Interviewer: Which surface of the target does the binder cover?

Designer: It covers the exposed face of a helix, with nearby strand and loop residues, on the UPF0102 protein DCL14_05130 from Oscillospiraceae. Every structure and effect described here is computed, not measured in an experiment.

Interviewer: The target sequence is: MTTREIGAQGETFAAQILQEQGMKILSRNYYTPYGEIDLIVLDKGCIAFVEVKTRRTGSVTRPAEAVDRRKRERIIRSAVCYLMEYPVDLQPRFDVFEIVTKKGKTFSVQFYRYIINAYEVTNDESF

The starting minibinder, 63 residues long, is: MPGEFALNPKISPATEERKLIRAISRLRKISLRSRGDSREFVEELLEDARFSLAEARRAKGLR

Folding the sequences together gives this model.
């Protein structure tokens, strides 16, 4: 499987899990001049902008970098574009859906982790 | 720099004002739940939106 196919399967898996948890998928692959948002979902009184990350078991998790900060900024700008285009009065939220796949030729999820409000504790704050 | 809040001359100032008020409301909600570099970035966006809102109100009053 190509990297593109693995990414697409990861997004499909995440969408299915979030729907099973009662969330409504508002948009997939929302494009703006600043970048793309993988999933936009309605979760009760919140509108969540979700980044889907897929990695293989045993891969090295890289620490936060300037690239991660710039991607957060692009996602925030893109979320503002969505909120101006679709005038919903809901609390915006930025989430990360992490998928860890087993080594092999096929897409096989070992586990996943859904991180709500992933941008609130990115730097020097902990919960 | 041209920003996502720059006024569009083909849109009425009253329409621009309403859109900017909504954008500022959303940005404030994001800022309240943001920390560190992300909060600083959102505060910059708020400043830009407020500047454009003042422009739209001046243009509205000139009509």
């Amino acid at each position: 499987m190509t990297t593109r196919e693995i990414g697409a399967q990861g997004e499909t898996f995440a969408a299915q899990i979030l729907q099973e948890q009662g969330m409504k998928i508002l948009s997939r692959n929302y494009y703006t001049p600043y970048g793309e948002i993988d999933l936009i979902v309605l979760d009760k009184g919140c509108i969540a902008f979700v980044e889907v990350k897929t990695r293989r078991t045993g891969s090295v998790t890289r620490p936060a970098e300037a690239v991660d900060r710039r991607k957060r900024e692009r996602i925030i700008r893109s979320a503002v574009c969505y909120l101006m285009e679709y005038p919903v009065d809901l609390q915006p939220r930025f989430d990360v859906f992490e998928i860890v796949t087993k080594k092999g030729k096929t897409f096989s999820v070992q586990f996943y982790r859904y991180i709500i409000n992933a941008y609130e504790v990115t730097n020097d704050e902990s919960f | 720099m041209p920003g996502e809040f720059a006024l569009n001359p083909k849109i009425s100032p009253a329409t621009e004002e309403r859109k900017l008020i909504r954008a500022i409301s959303r940005l404030r909600k994001i800022s309240l739940r943001s920390r560190g570099d992300s909060r600083e970035f959102v505060e910059e966006l708020l400043e830009d939106a407020r500047f454009s809102l003042a422009e739209a109100r001046r243009a509205k009053g000139l009509r």

What does F41K, in the binder's second helix, do?

Designer: It is expected to make a much weaker binder. F41 lies against the target's E73, I76 and R77, whereas the lysine variant cannot be placed reliably. A flexible, charged side chain probably replaces that ring poorly, especially beside an arginine. The starting design remains the current lead.

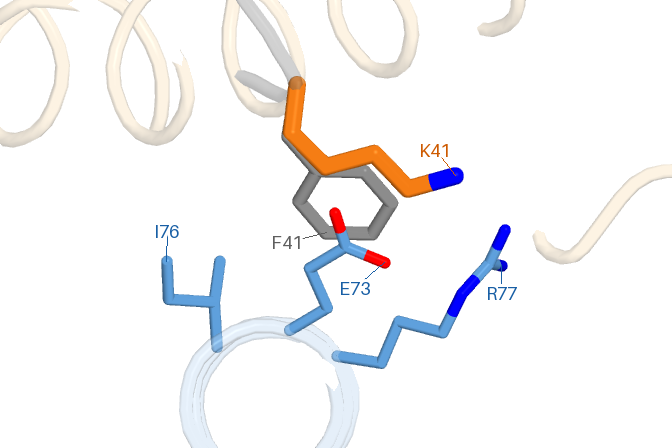
F41K is overlaid on the earlier pose near target E73, I76 and R77, with the old side chain gray, the new one orange and target residues blue. Only one of the repeated predictions is pictured each time, with dashes for its possible hydrogen bonds; the discussion ignores those that don't recur across predictions.

Interviewer: And R35H, in the loop between the binder's helices?

Designer: A weaker binder is expected, so R35 stays. The arginine rests on target E120 and forms a salt bridge with E125. Histidine leaves the binding arrangement uncertain, so the contacts cannot establish the cause.

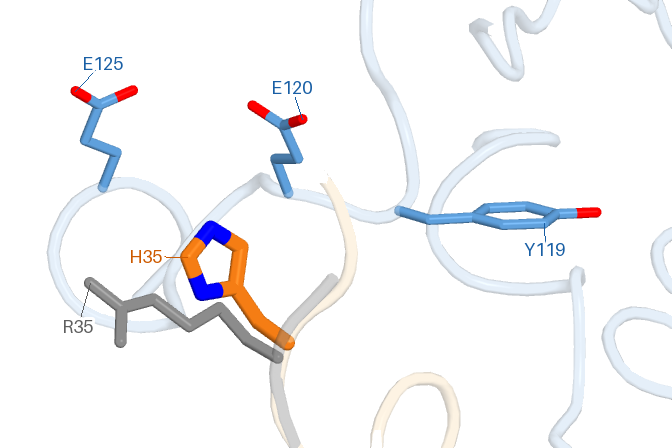
R35H is shown with target Y119, E120 and E125.

Interviewer: What about L45F, in the second helix?

Designer: That variant is expected to bind far more weakly and is dropped. L45 only grazes target I76 and R77. There may be no room for a rigid ring, though no dependable model of the new complex is available to confirm it.

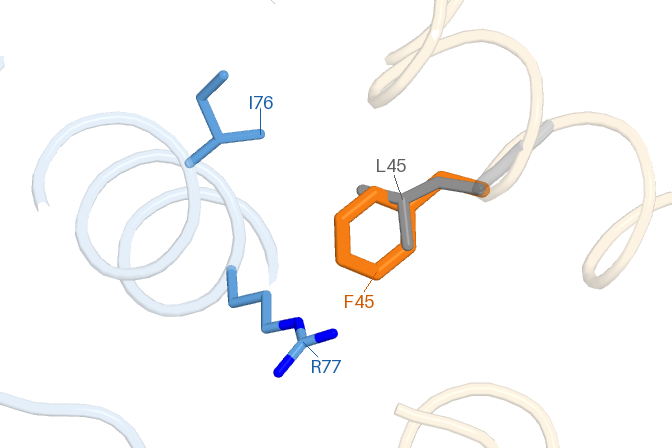
L45F appears beside target I76 and R77.

Interviewer: How does R22W in the first helix fare with D37S in the second?

Designer: Together they give a predicted weaker binder, and neither is kept. Binder R22 touches target P87, and binder D37 touches target R69. The variant's placement is unclear, and either substitution could be responsible.

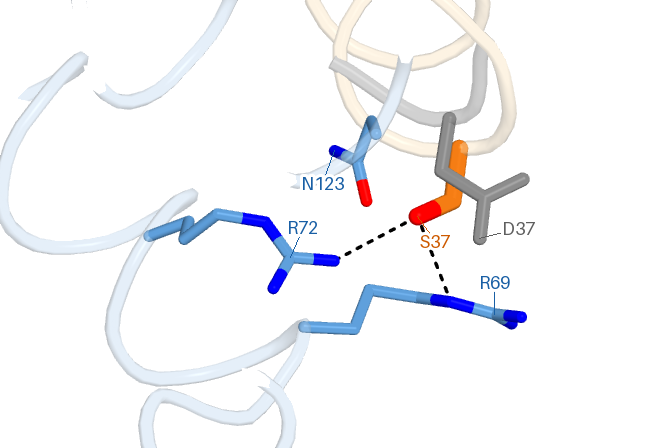
D37S is drawn with target R69, R72 and N123.

Interviewer: What happens with R33S, at the end of the first helix?

Designer: It is expected to be a stronger binder and becomes the current lead. Arginine packs against target E120 in a salt bridge, while serine hydrogen-bonds to the backbone of target P92. A small residue may simply sit more comfortably against this strand, so the new bond need not be the reason.

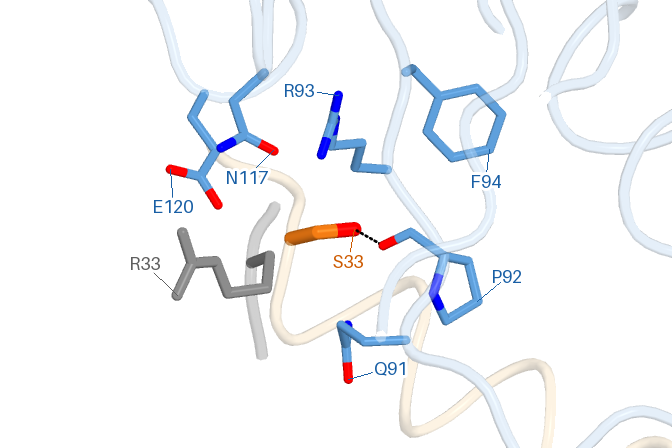
R33S is shown among target Q91, P92, R93, F94, N117 and E120.

Interviewer: The next step is R26I, also in the first helix. What is the result?

Designer: A much stronger binder is expected, and I26 joins S33 in the current lead. Arginine contacts target L83, but isoleucine reaches V80, L83 and M84. Elsewhere, binder S38 picks up target Y119, while binder A23, L27 and D37 lose contacts with target M84, V80 and R69, respectively. Covering the hydrophobic patch with a nonpolar side chain apparently outweighs those losses.

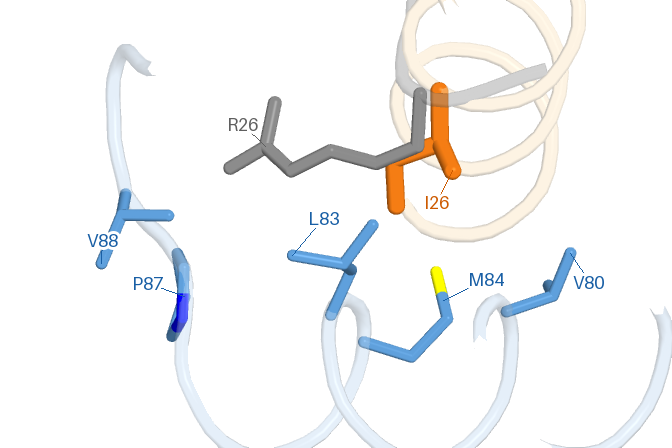
R26I appears with target V80, L83, M84, P87 and V88.

Interviewer: And S34Y, in the connecting loop?

Designer: The prediction is a much weaker binder, so it is set aside. Serine scarcely reaches target Y119 and E120, while tyrosine presses against both and F94. Binder R22 and A23 gain contacts too. However, binder S33 loses its bond to target P92, and binder R35 loses its backbone bond to target Y119 and its packing against E120. The bulky ring seems to push its neighbors out of place.

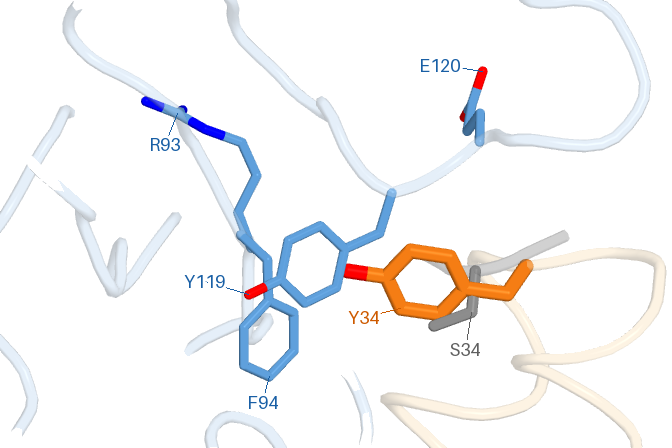
S34Y is drawn beside target R93, F94, Y119 and E120.

Interviewer: What does R63Q do at the binder's C-terminus?

Designer: Expected binding is about the same, and R63 stays. Neither side chain holds a lasting contact with the target. Binder R22, L27 and D37 gain contacts elsewhere, without evident benefit.

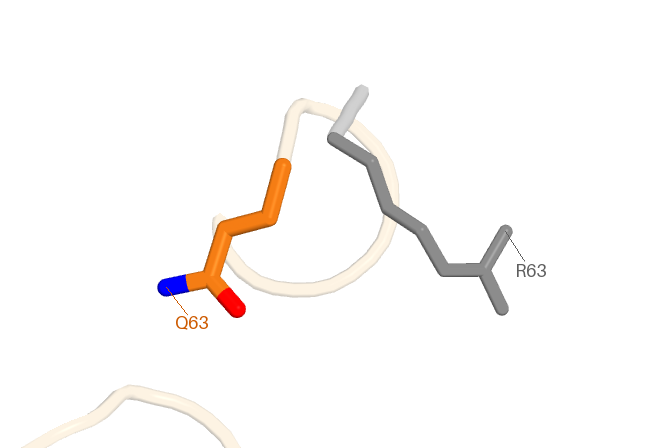
R63Q is shown with no target residue close enough to draw.

Interviewer: How about L32V in the first helix with R39K in the second?

Designer: This is expected to be a comparable binder, and the current lead stands. L32 only brushes target Q91 and E120, and V32, R39 and K39 make no consistent contact. Packing gained at binder A23 and L27 may offset contacts lost at S33, R35 and S38.

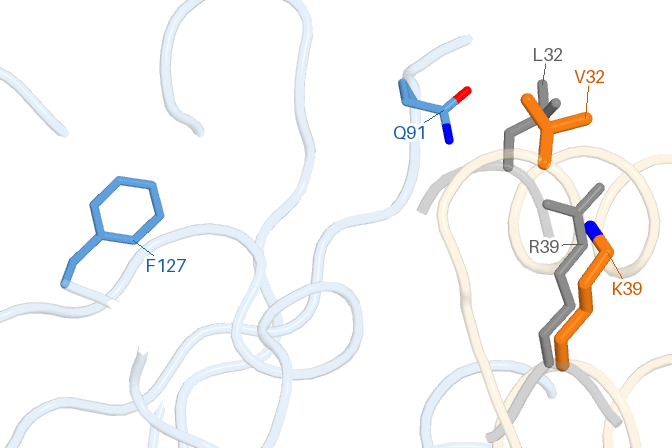
L32V and R39K appear with target Q91 and F127.

Interviewer: What comes of pairing E4F, in the N-terminal loop, with S34V?

Designer: The pair is expected to make a stronger binder, and both enter the current lead. E4 hydrogen-bonds to target Y34 and forms a salt bridge with R77. Phenylalanine trades those bonds for packing across target Y34, R77, V80 and C81. Binder V34 settles against target F94 and Y119 while sparing the neighboring hydrogen bonds, plausibly because it is smaller than tyrosine. Binder K19 and S33 also gain target M84 and R93, respectively, and binder S38 loses target Y119. Both substitutions add nonpolar contact, but neither can be credited alone.

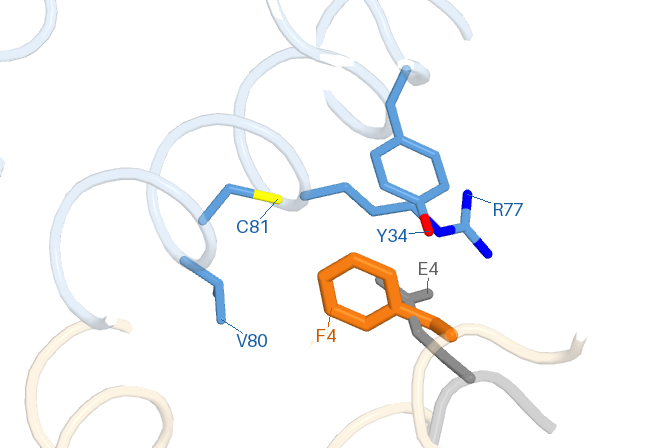
E4F is shown with target Y34, R77, V80 and C81.

Interviewer: And K29R, in the first helix, together with R35K?

Designer: Predicted binding hardly moves, so neither carries forward. Like lysine, R29 forms a salt bridge with target D89, bonds through its backbone to Q91 and touches P92. It adds a hydrogen bond to the backbone of target V88. Binder K35 preserves arginine's contacts with target Y119 and E120, so both swaps look conservative.

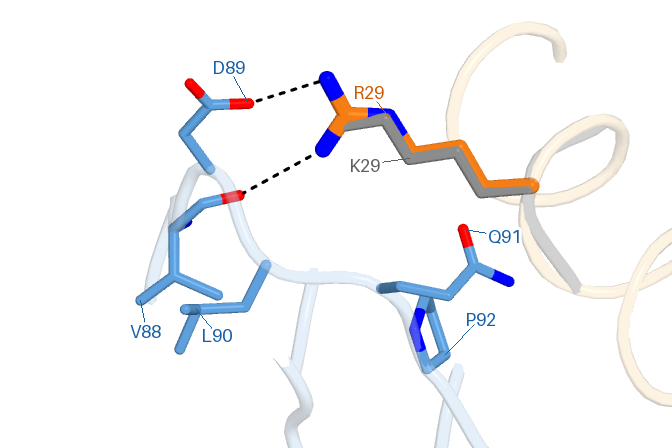
K29R is drawn with target V88, D89, L90, Q91 and P92.

Interviewer: What about I30M, in the same helix?

Designer: It is expected to be neither a stronger nor a weaker binder, and I30 stays. Both residues lie against target P92 and F94, and methionine extends to A79 and V80. The cost of ordering a more flexible side chain may cancel that extra contact.

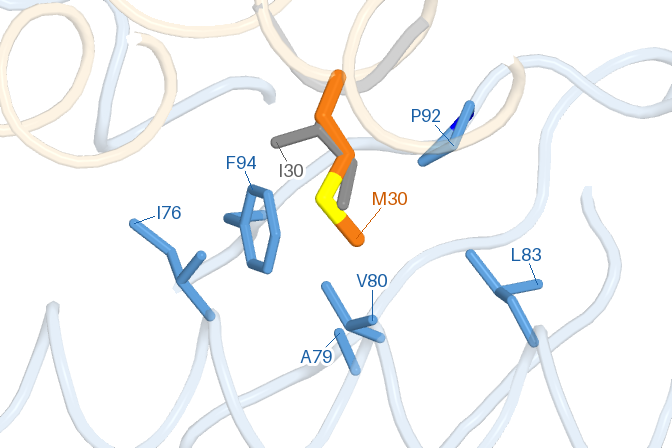
I30M appears among target I76, A79, V80, L83, P92 and F94.

Interviewer: How does S33A compare?

Designer: An equally good binder is expected, roughly, so serine remains. It hydrogen-bonds to target Q91 and the P92 backbone and touches R93, whereas alanine rests on target F94. That suggests small size matters more here than the hydroxyl.

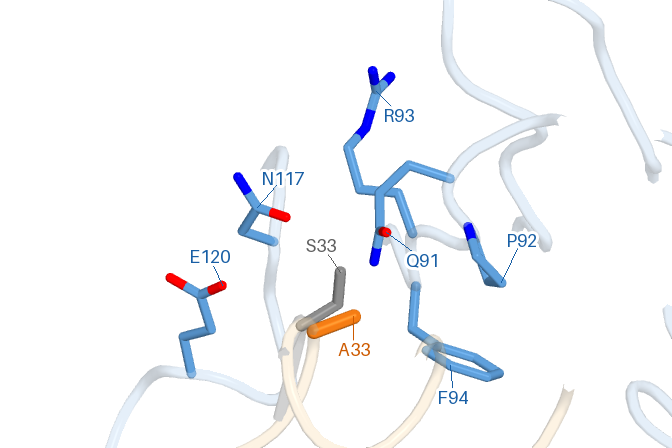
S33A is shown near target Q91, P92, R93, F94, N117 and E120.

Interviewer: What does the step combining L32V and R35E give?

Designer: It gives much the same predicted binding, leaving the current lead unchanged. Binder position 32 stays at the fringe of target Q91 and E120. Despite its reversed charge, binder E35 keeps the backbone bond to target Y119 and the packing against E120, so a positive charge seems unnecessary in this design.

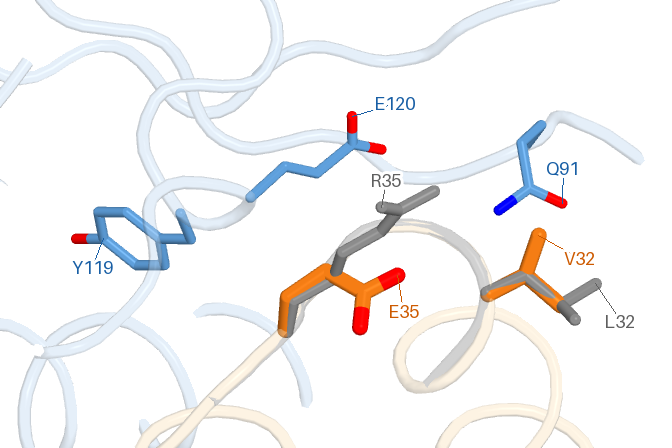
R35E and L32V are drawn with target Q91, Y119 and E120.

Interviewer: And R22F with D37E?

Designer: The variant is expected to bind similarly and is not adopted. Binder R22 touches target M84, and phenylalanine adds P87. Binder E37 retains aspartate's contact with target R69 and adds a salt bridge to R72, while binder R35 gains one to target E125. The contacts do not explain why these additions bring no advantage.

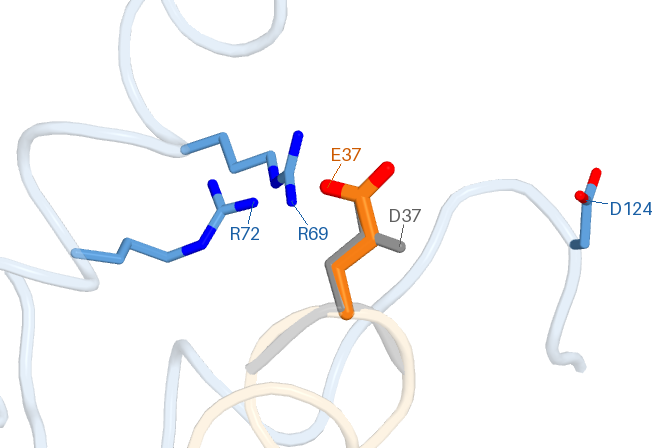
D37E appears beside target R69, R72 and D124.

Interviewer: What happens with I26L?

Designer: Expected binding is essentially unchanged, so I26 stays. Isoleucine here touches target L83 and M84. Leucine also reaches V80, while binder K19 loses target M84. Either branched hydrophobic residue appears to suit the patch.

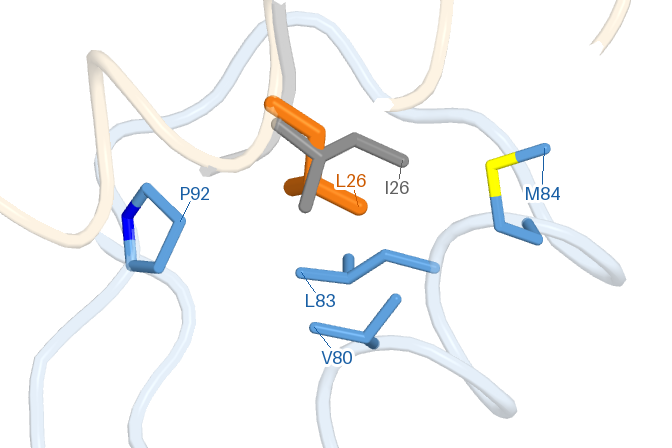
I26L is shown with target V80, L83, M84 and P92.

Interviewer: Which design ranks highest overall?

Designer: The one carrying E4F, R26I, R33S and S34V. It is expected to be a much stronger binder than the start, and its interface is predicted with confidence.

Its sequence is: MPGFFALNPKISPATEERKLIRAISILRKISLSVRGDSREFVEELLEDARFSLAEARRAKGLR

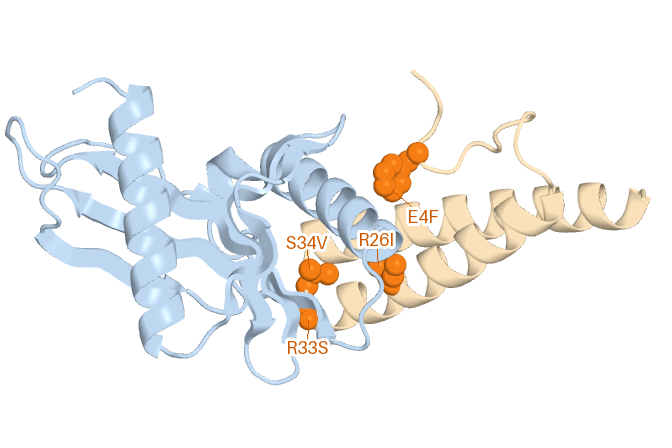
The whole final complex shows the target in pale blue, the binder in pale orange and the substituted side chains as orange spheres.

Interviewer: What does this target want from a binder?

Designer: The predictions favor nonpolar cover for the target helix: isoleucine or leucine at binder position 26 against target L83 and M84, and binder F41 against target E73, I76 and R77. Binder F4 and V34 are favored as a pair. Along the target strand, the models prefer isoleucine or methionine at binder position 30 and a small serine or alanine at 33. Lysine or arginine at 29 pairs with target D89, and the backbone at 35 bonds to target Y119.

They disfavor arginine at binder positions 26 and 33, lysine at 41, tyrosine at 34, phenylalanine at 45, histidine at 35, and R22W combined with D37S. Extra contacts alone often leave predicted binding unchanged, so the better guide is whether a side chain matches the local surface without displacing its neighbors.